# Substitutions in an antibody Fv against a Gordonia DUF3263 protein

The target is a DUF3263 domain-containing protein from Gordonia, and the sequence used may represent just one domain. The site is mostly helical and has two parts: an N-terminal helix and loop bearing aromatic residues and arginines, and a later helix where alanines lie among charged residues.

Target sequence: MVAFAQRWYRYGGGDPSDIMIEFGLSERDYFLRLRDALGDHQGLDPQTAADIAAVVARRLDELGPRTDGESLSRAASA

Starting antibody Fv: VH: EVKLEESGGGLVQPGGSMKLSCAASGFTFSSYWMDWVRQSPEKGLEWVAEIKTKSNNYATNYAESVKGRFTISRDDSRSVVYLQMNNLKPEDTGIYYCTGYLYKYWGQGTTLTVSS VL: DIVLTQSPASLAVSLGQRATISCRASESVNVLGIDLLNWFQQKAGQPPKFLIYAASKLQSGVPARFSGSGSGTDFSLIIHPVEEDDTAVYFCQQILKPPSTFGGGTKLEIK

Here is the predicted structure of the unmutated complex.
Amino acid sequence: MVAFAQRWYRYGGGDPSDIMIEFGLSERDYFLRLRDALGDHQGLDPQTAADIAAVVARRLDELGPRTDGESLSRAASA
Amino acid sequence: EVKLEESGGGLVQPGGSMKLSCAASGFTFSSYWMDWVRQSPEKGLEWVAEIKTKSNNYATNYAESVKGRFTISRDDSRSVVYLQMNNLKPEDTGIYYCTGYLYKYWGQGTTLTVSS
Amino acid sequence: DIVLTQSPASLAVSLGQRATISCRASESVNVLGIDLLNWFQQKAGQPPKFLIYAASKLQSGVPARFSGSGSGTDFSLIIHPVEEDDTAVYFCQQILKPPSTFGGGTKLEIK
Repeated sequence: MVAFAQRWYRYGGGDPSDIMIEFGLSERDYFLRLRDALGDHQGLDPQTAADIAAVVARRLDELGPRTDGESLSRAASA
Repeated sequence: EVKLEESGGGLVQPGGSMKLSCAASGFTFSSYWMDWVRQSPEKGLEWVAEIKTKSNNYATNYAESVKGRFTISRDDSRSVVYLQMNNLKPEDTGIYYCTGYLYKYWGQGTTLTVSS
Repeated sequence: DIVLTQSPASLAVSLGQRATISCRASESVNVLGIDLLNWFQQKAGQPPKFLIYAASKLQSGVPARFSGSGSGTDFSLIIHPVEEDDTAVYFCQQILKPPSTFGGGTKLEIK
């Protein structure tokens, strides 16, 4: 997940279709997991980590609150 | 529809100052890094400055040629990015573009002429 | 700084033919398998228009007759078939290493 983010964060962090192909995750689930992985990741340049975190925050904000139907979709992807 | 509109350009003498503004609409301005890029016949397109978002603590970066003379800032409540330009030189002459949404959208530009 | 060298400086192409514009980077613009290279179109009196990102991905709304290729240091913008509306200057840009830099431009004319 972090390597994919390092490739794509300058272009907005990845298209939902590419995220599904690479990880089998919804857009929301990917960015939630990436946020957690950034907190634990070692060796990532602090400036790059901050920039990726900013992209994560934006993408999650643009998605808005989770809906009931969305939770079922995430479970099916796992 | 995304719109970026620069203003504040004009004629100024060497050593003078000028402040450019860029009004943004049609996207969540506060979530996007913003840049100034200038264009001249002699140097072509040249990146000038960037300002990041609140989650980056509004970090800024400058081209070496303008460092210490130019200051980029933003007002997220008004959706405006600014470029304060001090100690202007003839080589700063050009069209100044505001660009955002990861270089996807550009304003029409505002022309700065630094000449005696 | 990463220097981007475009060639040719100008190009005249007949309507319906193929135009190929080259961009060469002084060092690789690849990170973890993708190339951080953009292409822009600029018509007279207008700002640059974003065409292609990541060397080969078309921006939404850009006609399929535009394509990008190449990797590492050598890149091409291809327009096929060329239409009258394609008269413009074309620029490449790298966004891997600050400062972001642009090529010198290639002027395309339809003859």

The prefixes H: and L: mark the antibody's heavy and light chains, and target residues have no prefix. Numbering is sequential along each chain. Every structure and binding outcome here is a prediction from a modeled interface, not a measurement.

At the start, the light chain surrounds R7, W8, R10 and Y11, while the heavy chain's CDR-H1 and CDR-H2 loops meet the later helix around D51 and R58. Each mutant is made from, and compared with, the best design so far, called the current lead.

## H:Y32L

H:Y32 in CDR-H1 lies against R58 and hydrogen bonds to E62. Replacing it with leucine is predicted to impair binding. Leucine only grazes R58 and has no polar group, and new contacts elsewhere apparently fail to compensate. The starting design remains the current lead.

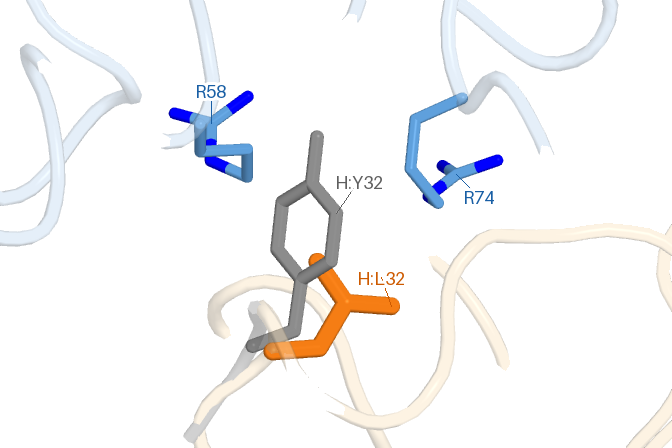
H:Y32L near R58 and R74, with the old binder laid onto the new pose, the old side chain gray, the new one orange and target residues blue. The close-ups each come from a single predicted structure, whose polar contacts are dashed; a bond that most other predictions lack is treated as absent in the text.

## H:S31L

The neighboring H:S31, which touches R58, becomes leucine. This mutant ranks higher and becomes the current lead. Leucine rests against both R58 and D61, its backbone hydrogen bonds to R58, and H:W33 gains contact with A54 and V55. The larger side chain probably covers the nonpolar stems of the charged residues better.

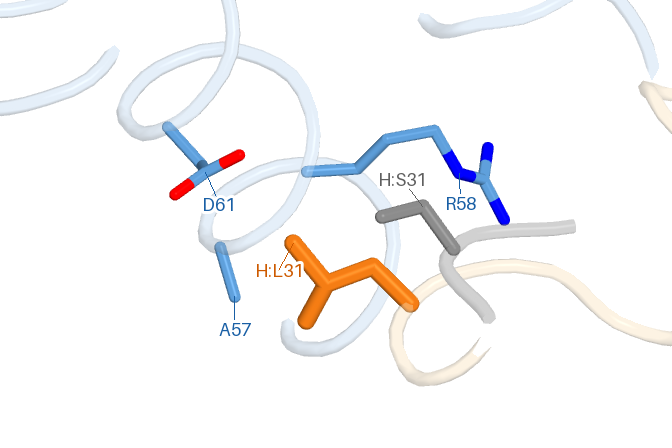
H:S31L beside A57, R58 and D61.

## H:W33H and L:I95L

Histidine replaces H:W33 in CDR-H1, which covers D51, A54 and V55, and leucine replaces L:I95 in CDR-L3, which touches R10 and Y11. The pair comes out far behind in the prediction. Histidine finds no stable contact, while leucine stays on Y11 and trades packing against R10 for a backbone hydrogen bond. Losing the broad tryptophan ring is a plausible cause, though neither substitution is tested alone.

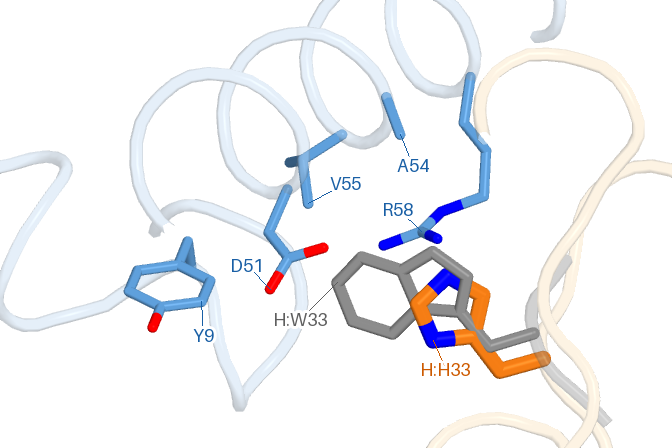
H:W33H with Y9, D51, A54, V55 and R58.

## H:S55P, H:L102P and L:N38S

Prolines replace H:S55 in CDR-H2, which touches A54, and H:L102 in CDR-H3, which touches Y11. Serine replaces L:N38 in CDR-L1, which lies against Y11 and hydrogen bonds to it. Together they are expected to help, and all three enter the current lead.

H:P55 spans A53 and A54, H:P102 still meets Y11, and L:S38 keeps the hydrogen bond. Elsewhere, H:T28 reaches D61 and H:Y101 engages R10. Proline may suit the small, nonpolar alanines and stiffen the loops, but the credit cannot be divided.

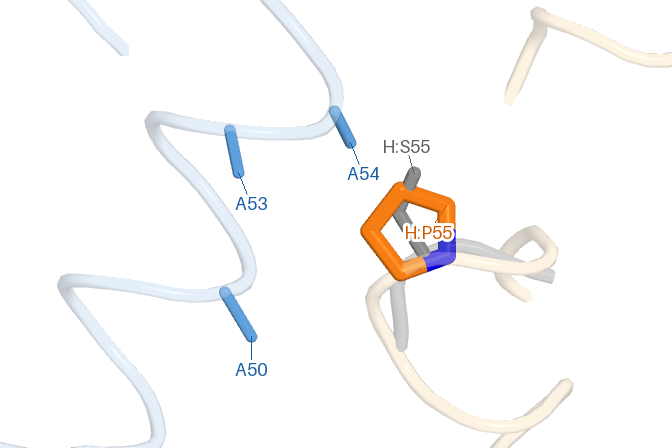
H:S55P facing A50, A53 and A54.

## H:K52H

H:K52 in CDR-H2 forms a salt bridge with D51. With histidine here, the mutant ranks lower. The ring only brushes Q47 and D51, probably because histidine is shorter than lysine and mostly uncharged at neutral pH.

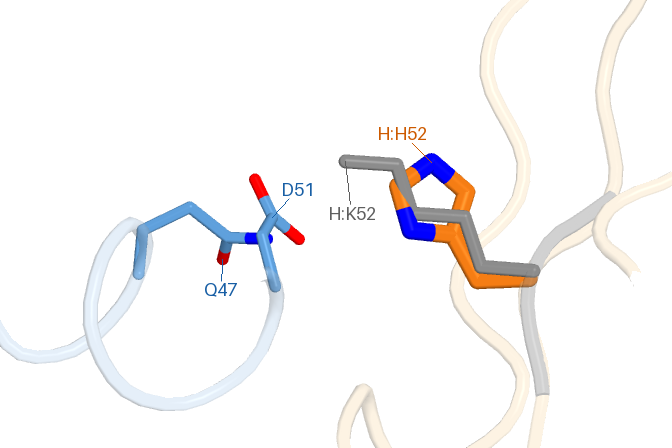
H:K52H near Q47 and D51.

## H:K52F

Phenylalanine now replaces the same lysine, the partner of D51. This substitution is expected to hurt. The ring hardly reaches D51, H:P55 leaves A53, and H:Y101 loses its hydrogen bond to the R10 backbone. Both ring substitutions suggest that bulk cannot stand in for a positive charge here.

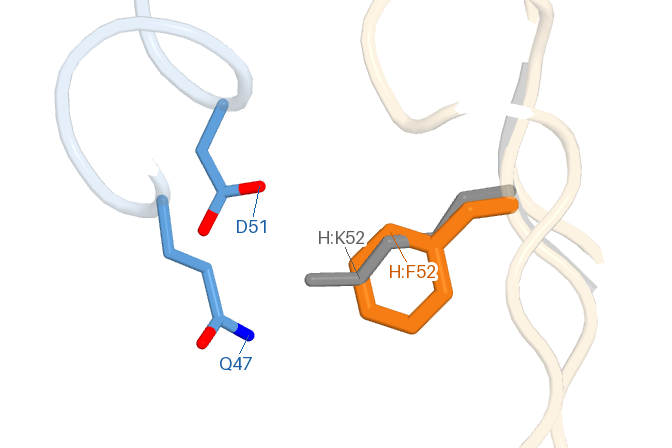
H:K52F beside Q47 and D51.

## H:T28K and H:P55D

H:T28 in CDR-H1, which touches and hydrogen bonds to D61, becomes lysine. H:P55, resting on A53 and A54, becomes aspartate. The mutant ranks far lower. The antibody shifts on the target, and neither new residue holds a steady contact. A carboxylate is probably a poor match for the alanine surface, although losing the threonine's hydrogen bond could matter too.

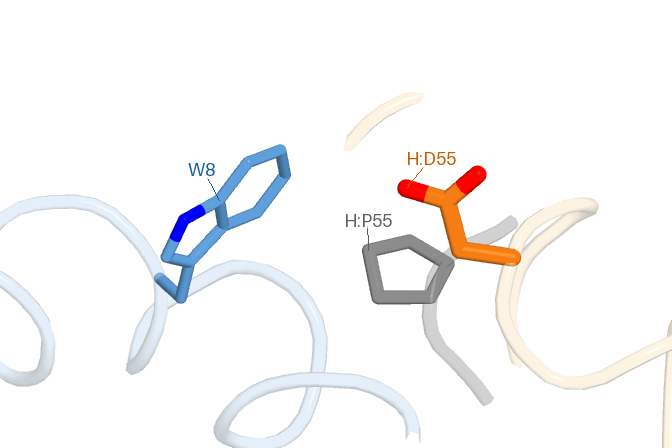
H:P55D with W8, the old binder laid onto the new pose.

## L:L96F

L:L96 in CDR-L3, which only skims R10, becomes phenylalanine. The prediction is essentially unchanged, so the current lead keeps leucine. The ring is just as marginal to R10, suggesting that this position contributes little.

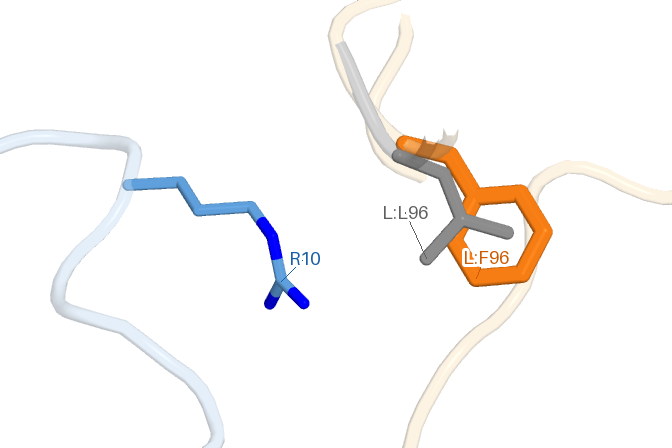
L:L96F near R10.

## H:L31W and H:P102Y

Tryptophan replaces H:L31, which covers A57, R58 and D61 and bonds to R58 through its backbone. Tyrosine replaces H:P102, which touches Y11. The pair is predicted to impair binding greatly.

Tryptophan meets R58, D61 and E62 without the backbone bond, and tyrosine spreads over R10, Y11 and G12. Meanwhile, H:T28 loses D61 and H:Y32 loses its bond to E62. The added bulk may gain surface at the expense of well-placed polar contacts.

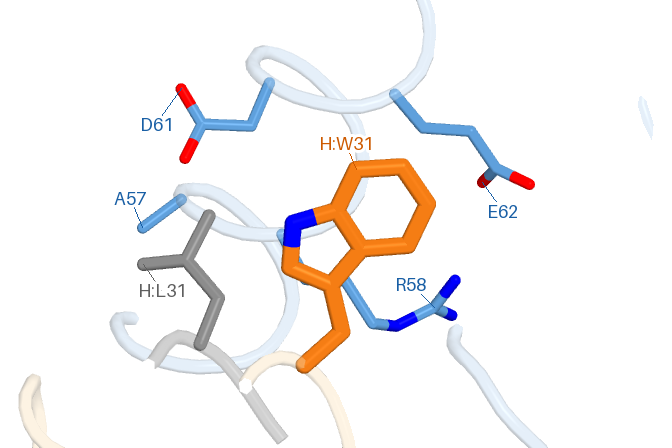
H:L31W against A57, R58, D61 and E62.

## H:L31W, L:L37F and L:Y53N

Tryptophan again replaces H:L31 over A57, R58 and D61. Phenylalanine replaces L:L37 in CDR-L1, whose backbone bonds to Y11. Asparagine replaces framework residue L:Y53, which lies on W8 and Y11 and hydrogen bonds to D15. In the prediction, this mutant comes out far behind. It cannot be placed reliably on the target, so contacts cannot explain the result.

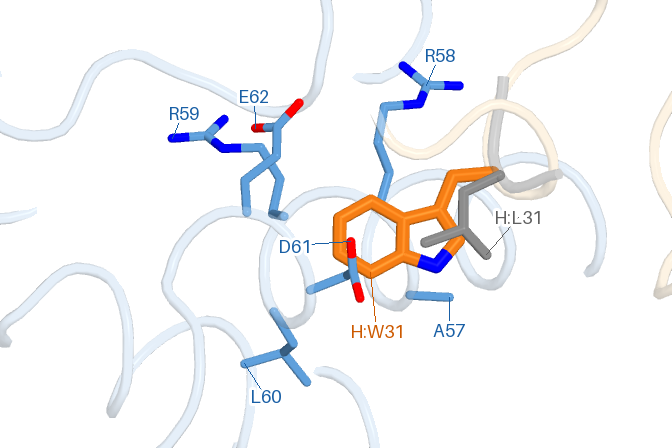
H:L31W with the stretch from A57 to E62, the mutant laid onto the earlier design's pose.

## L:S38T

Threonine replaces L:S38, a hydrogen bond partner of Y11. The mutant ranks about level, and serine stays. Threonine makes the same bond, and its extra methyl group seems to add nothing.

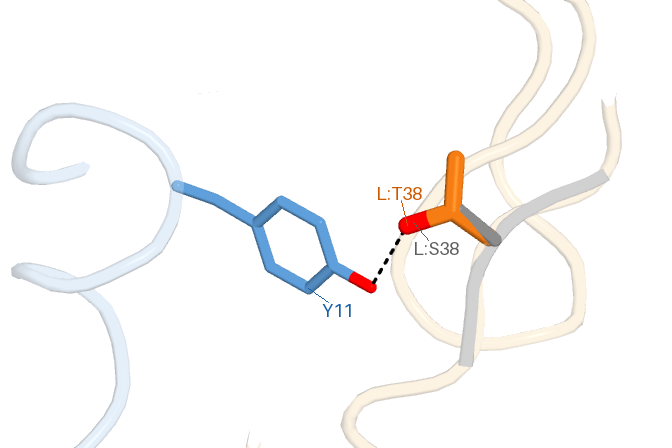
L:S38T beside Y11.

## L:V31L

L:V31 in CDR-L1 has only a glancing contact with R10. Changing it to leucine is expected to make little difference, and valine is retained. Leucine also just grazes R10, so extra nonpolar length apparently does not engage this arginine.

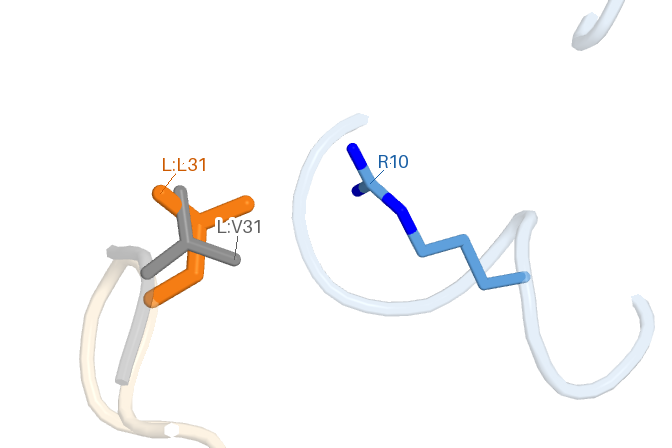
L:V31L near R10.

## H:Y32E and L:V31Q

Glutamate replaces H:Y32, which lies on R58 and bonds to E62, and glutamine replaces L:V31 at the edge of R10. The pair is predicted to improve binding and joins the current lead.

Glutamate keeps the packing against R58 and adds a salt bridge to it, despite sitting near the like-charged E62. Glutamine hydrogen bonds to R10, as does the L:I95 backbone, while H:Y101 gives up its bond there. Each substitution offers an arginine a polar partner, so either or both may explain the gain.

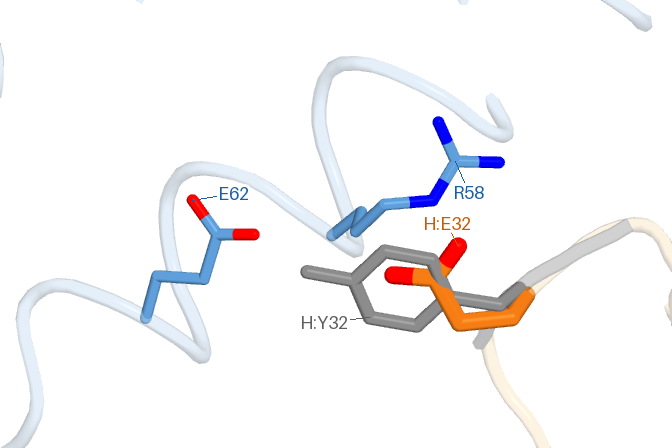
H:Y32E with R58 and E62.

## H:P55F and L:I34Y

H:P55, on A53 and A54, becomes phenylalanine, and L:I34 in CDR-L1, on R7 and W8, becomes tyrosine. This mutant ranks lower. Both rings keep those partners, and phenylalanine adds A57, but L:A54 leaves Y11 and L:I95 loses its backbone bond to R10. The larger residues may disturb how the light chain sits.

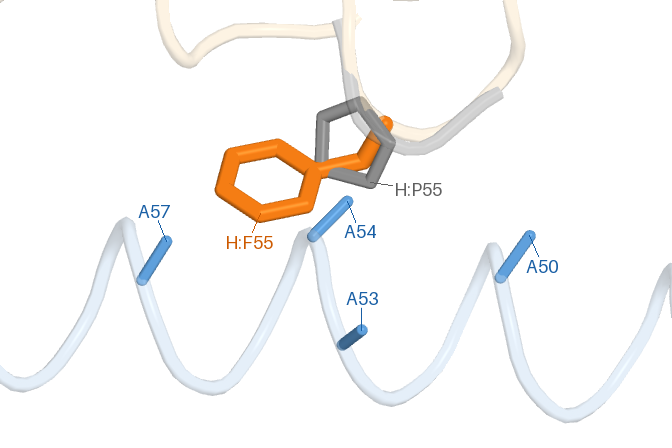
H:P55F facing A50, A53, A54 and A57.

## H:K52N, L:L32I and L:Y53H

Asparagine replaces H:K52, the salt bridge partner of D51. Isoleucine replaces L:L32 in CDR-L1, which touches Q6 and R7 and bonds to R7 through its backbone. Histidine replaces L:Y53 at W8, Y11 and D15. The combination is expected to hurt substantially.

Asparagine scarcely reaches Q47 and D51, isoleucine keeps only its packing against R7, and histidine retains only Y11. Contacts thin across both parts of the site, which may explain the size of the drop.

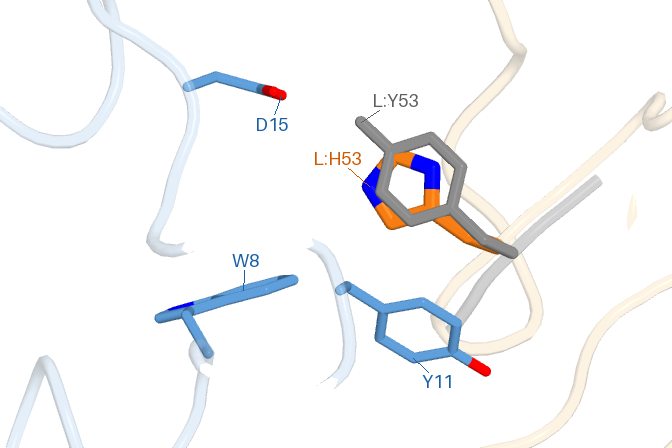
L:Y53H beside W8, Y11 and D15.

## L:I95Y

L:I95 rests on R10 and Y11, with a backbone hydrogen bond to R10. Tyrosine here comes out behind in the prediction. It keeps all these contacts, so they do not explain the result. The L:L32 backbone loses its bond to R7, perhaps because the ring nudges CDR-L1.

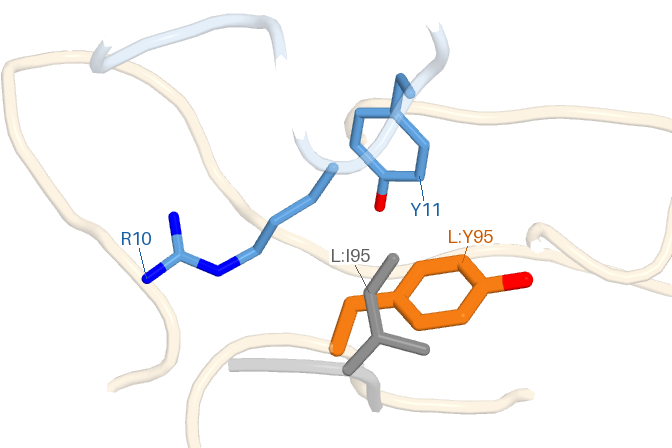
L:I95Y against R10 and Y11.

## H:L31S

H:L31, covering A57, R58 and D61, returns to the original serine. The reversal is predicted to impair binding. Serine touches only R58, and the backbone bonds from this position to R58 and from L:L32 to R7 disappear. This supports the inference that leucine's wider coverage matters, even with glutamate now beside it.

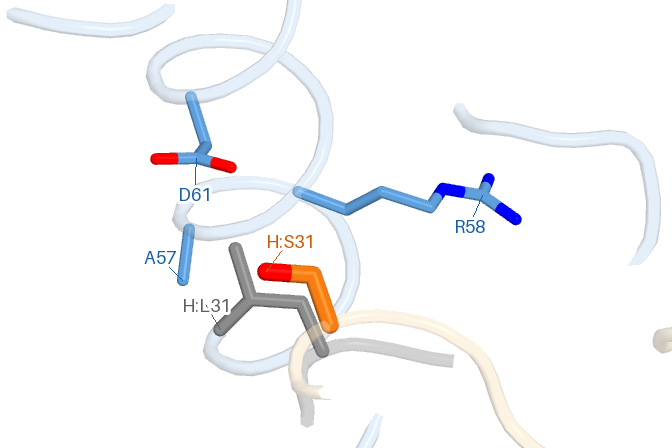
H:L31S near A57, R58 and D61.

## H:T28I, L:D35S and L:Y53W

Isoleucine replaces H:T28, which hydrogen bonds to D61. Serine replaces L:D35 in CDR-L1, at the fringe of Y11. Tryptophan replaces L:Y53, which covers W8 and Y11 and bonds to D15. The mutant ranks lower, and the current lead stands.

Isoleucine only brushes D61, serine remains peripheral, and tryptophan keeps the aromatic contacts without the D15 bond. L:K57 also loses its salt bridge to D15. The missing threonine and tyrosine hydroxyls are plausible causes, though neither is isolated.

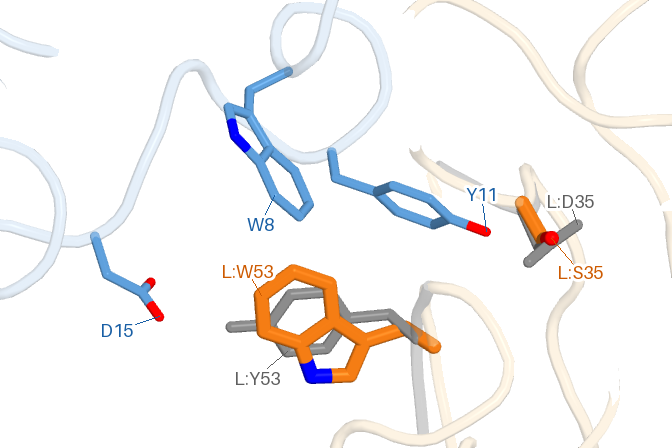
L:Y53W and L:D35S with W8, Y11 and D15.

## The final design

The best design carries H:S31L, H:Y32E, H:S55P, H:L102P, L:V31Q and L:N38S. It ranks far higher than the start, and its interface is predicted with confidence.

Final sequence: VH: EVKLEESGGGLVQPGGSMKLSCAASGFTFSLEWMDWVRQSPEKGLEWVAEIKTKPNNYATNYAESVKGRFTISRDDSRSVVYLQMNNLKPEDTGIYYCTGYPYKYWGQGTTLTVSS VL: DIVLTQSPASLAVSLGQRATISCRASESVNQLGIDLLSWFQQKAGQPPKFLIYAASKLQSGVPARFSGSGSGTDFSLIIHPVEEDDTAVYFCQQILKPPSTFGGGTKLEIK

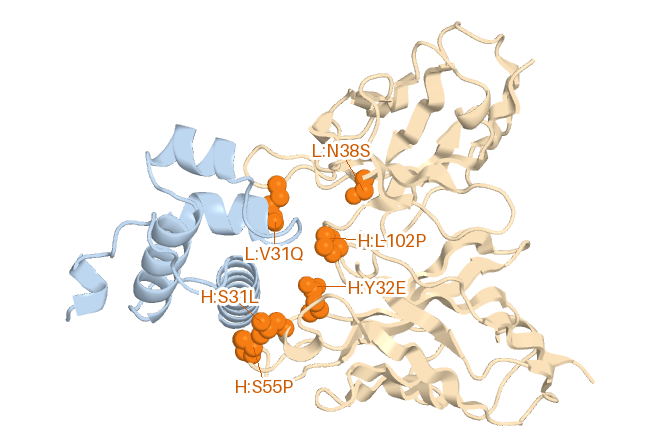
The whole final complex, with the target pale blue, the binder pale orange and side chains that differ from the start as orange spheres.

## What this target wants from a binder

Along the later helix, the predictions most clearly favor leucine at H:31 over A57, R58 and D61, and lysine at H:52 opposite D51. Combined substitutions suggest, less directly, a hydroxyl at H:28 for D61, glutamate at H:32 for R58, tryptophan at H:33, and a compact proline at H:55 over the alanines.

Around R7, W8, R10 and Y11, the favored designs keep aliphatic side chains at L:32, L:34 and L:95. They also place glutamine at L:31 for R10, a small hydroxyl residue at L:38 and proline at H:102 for Y11, and tyrosine at L:53 to combine aromatic packing with a bond to D15.

The predictions argue against removing the charge opposite D51, giving up hydrogen bonds to D61 or D15, and putting large rings where smaller residues already fit. Extra nonpolar bulk at the margins brings no clear gain. Overall, they favor snug packing that leaves the target's charged residues with polar partners.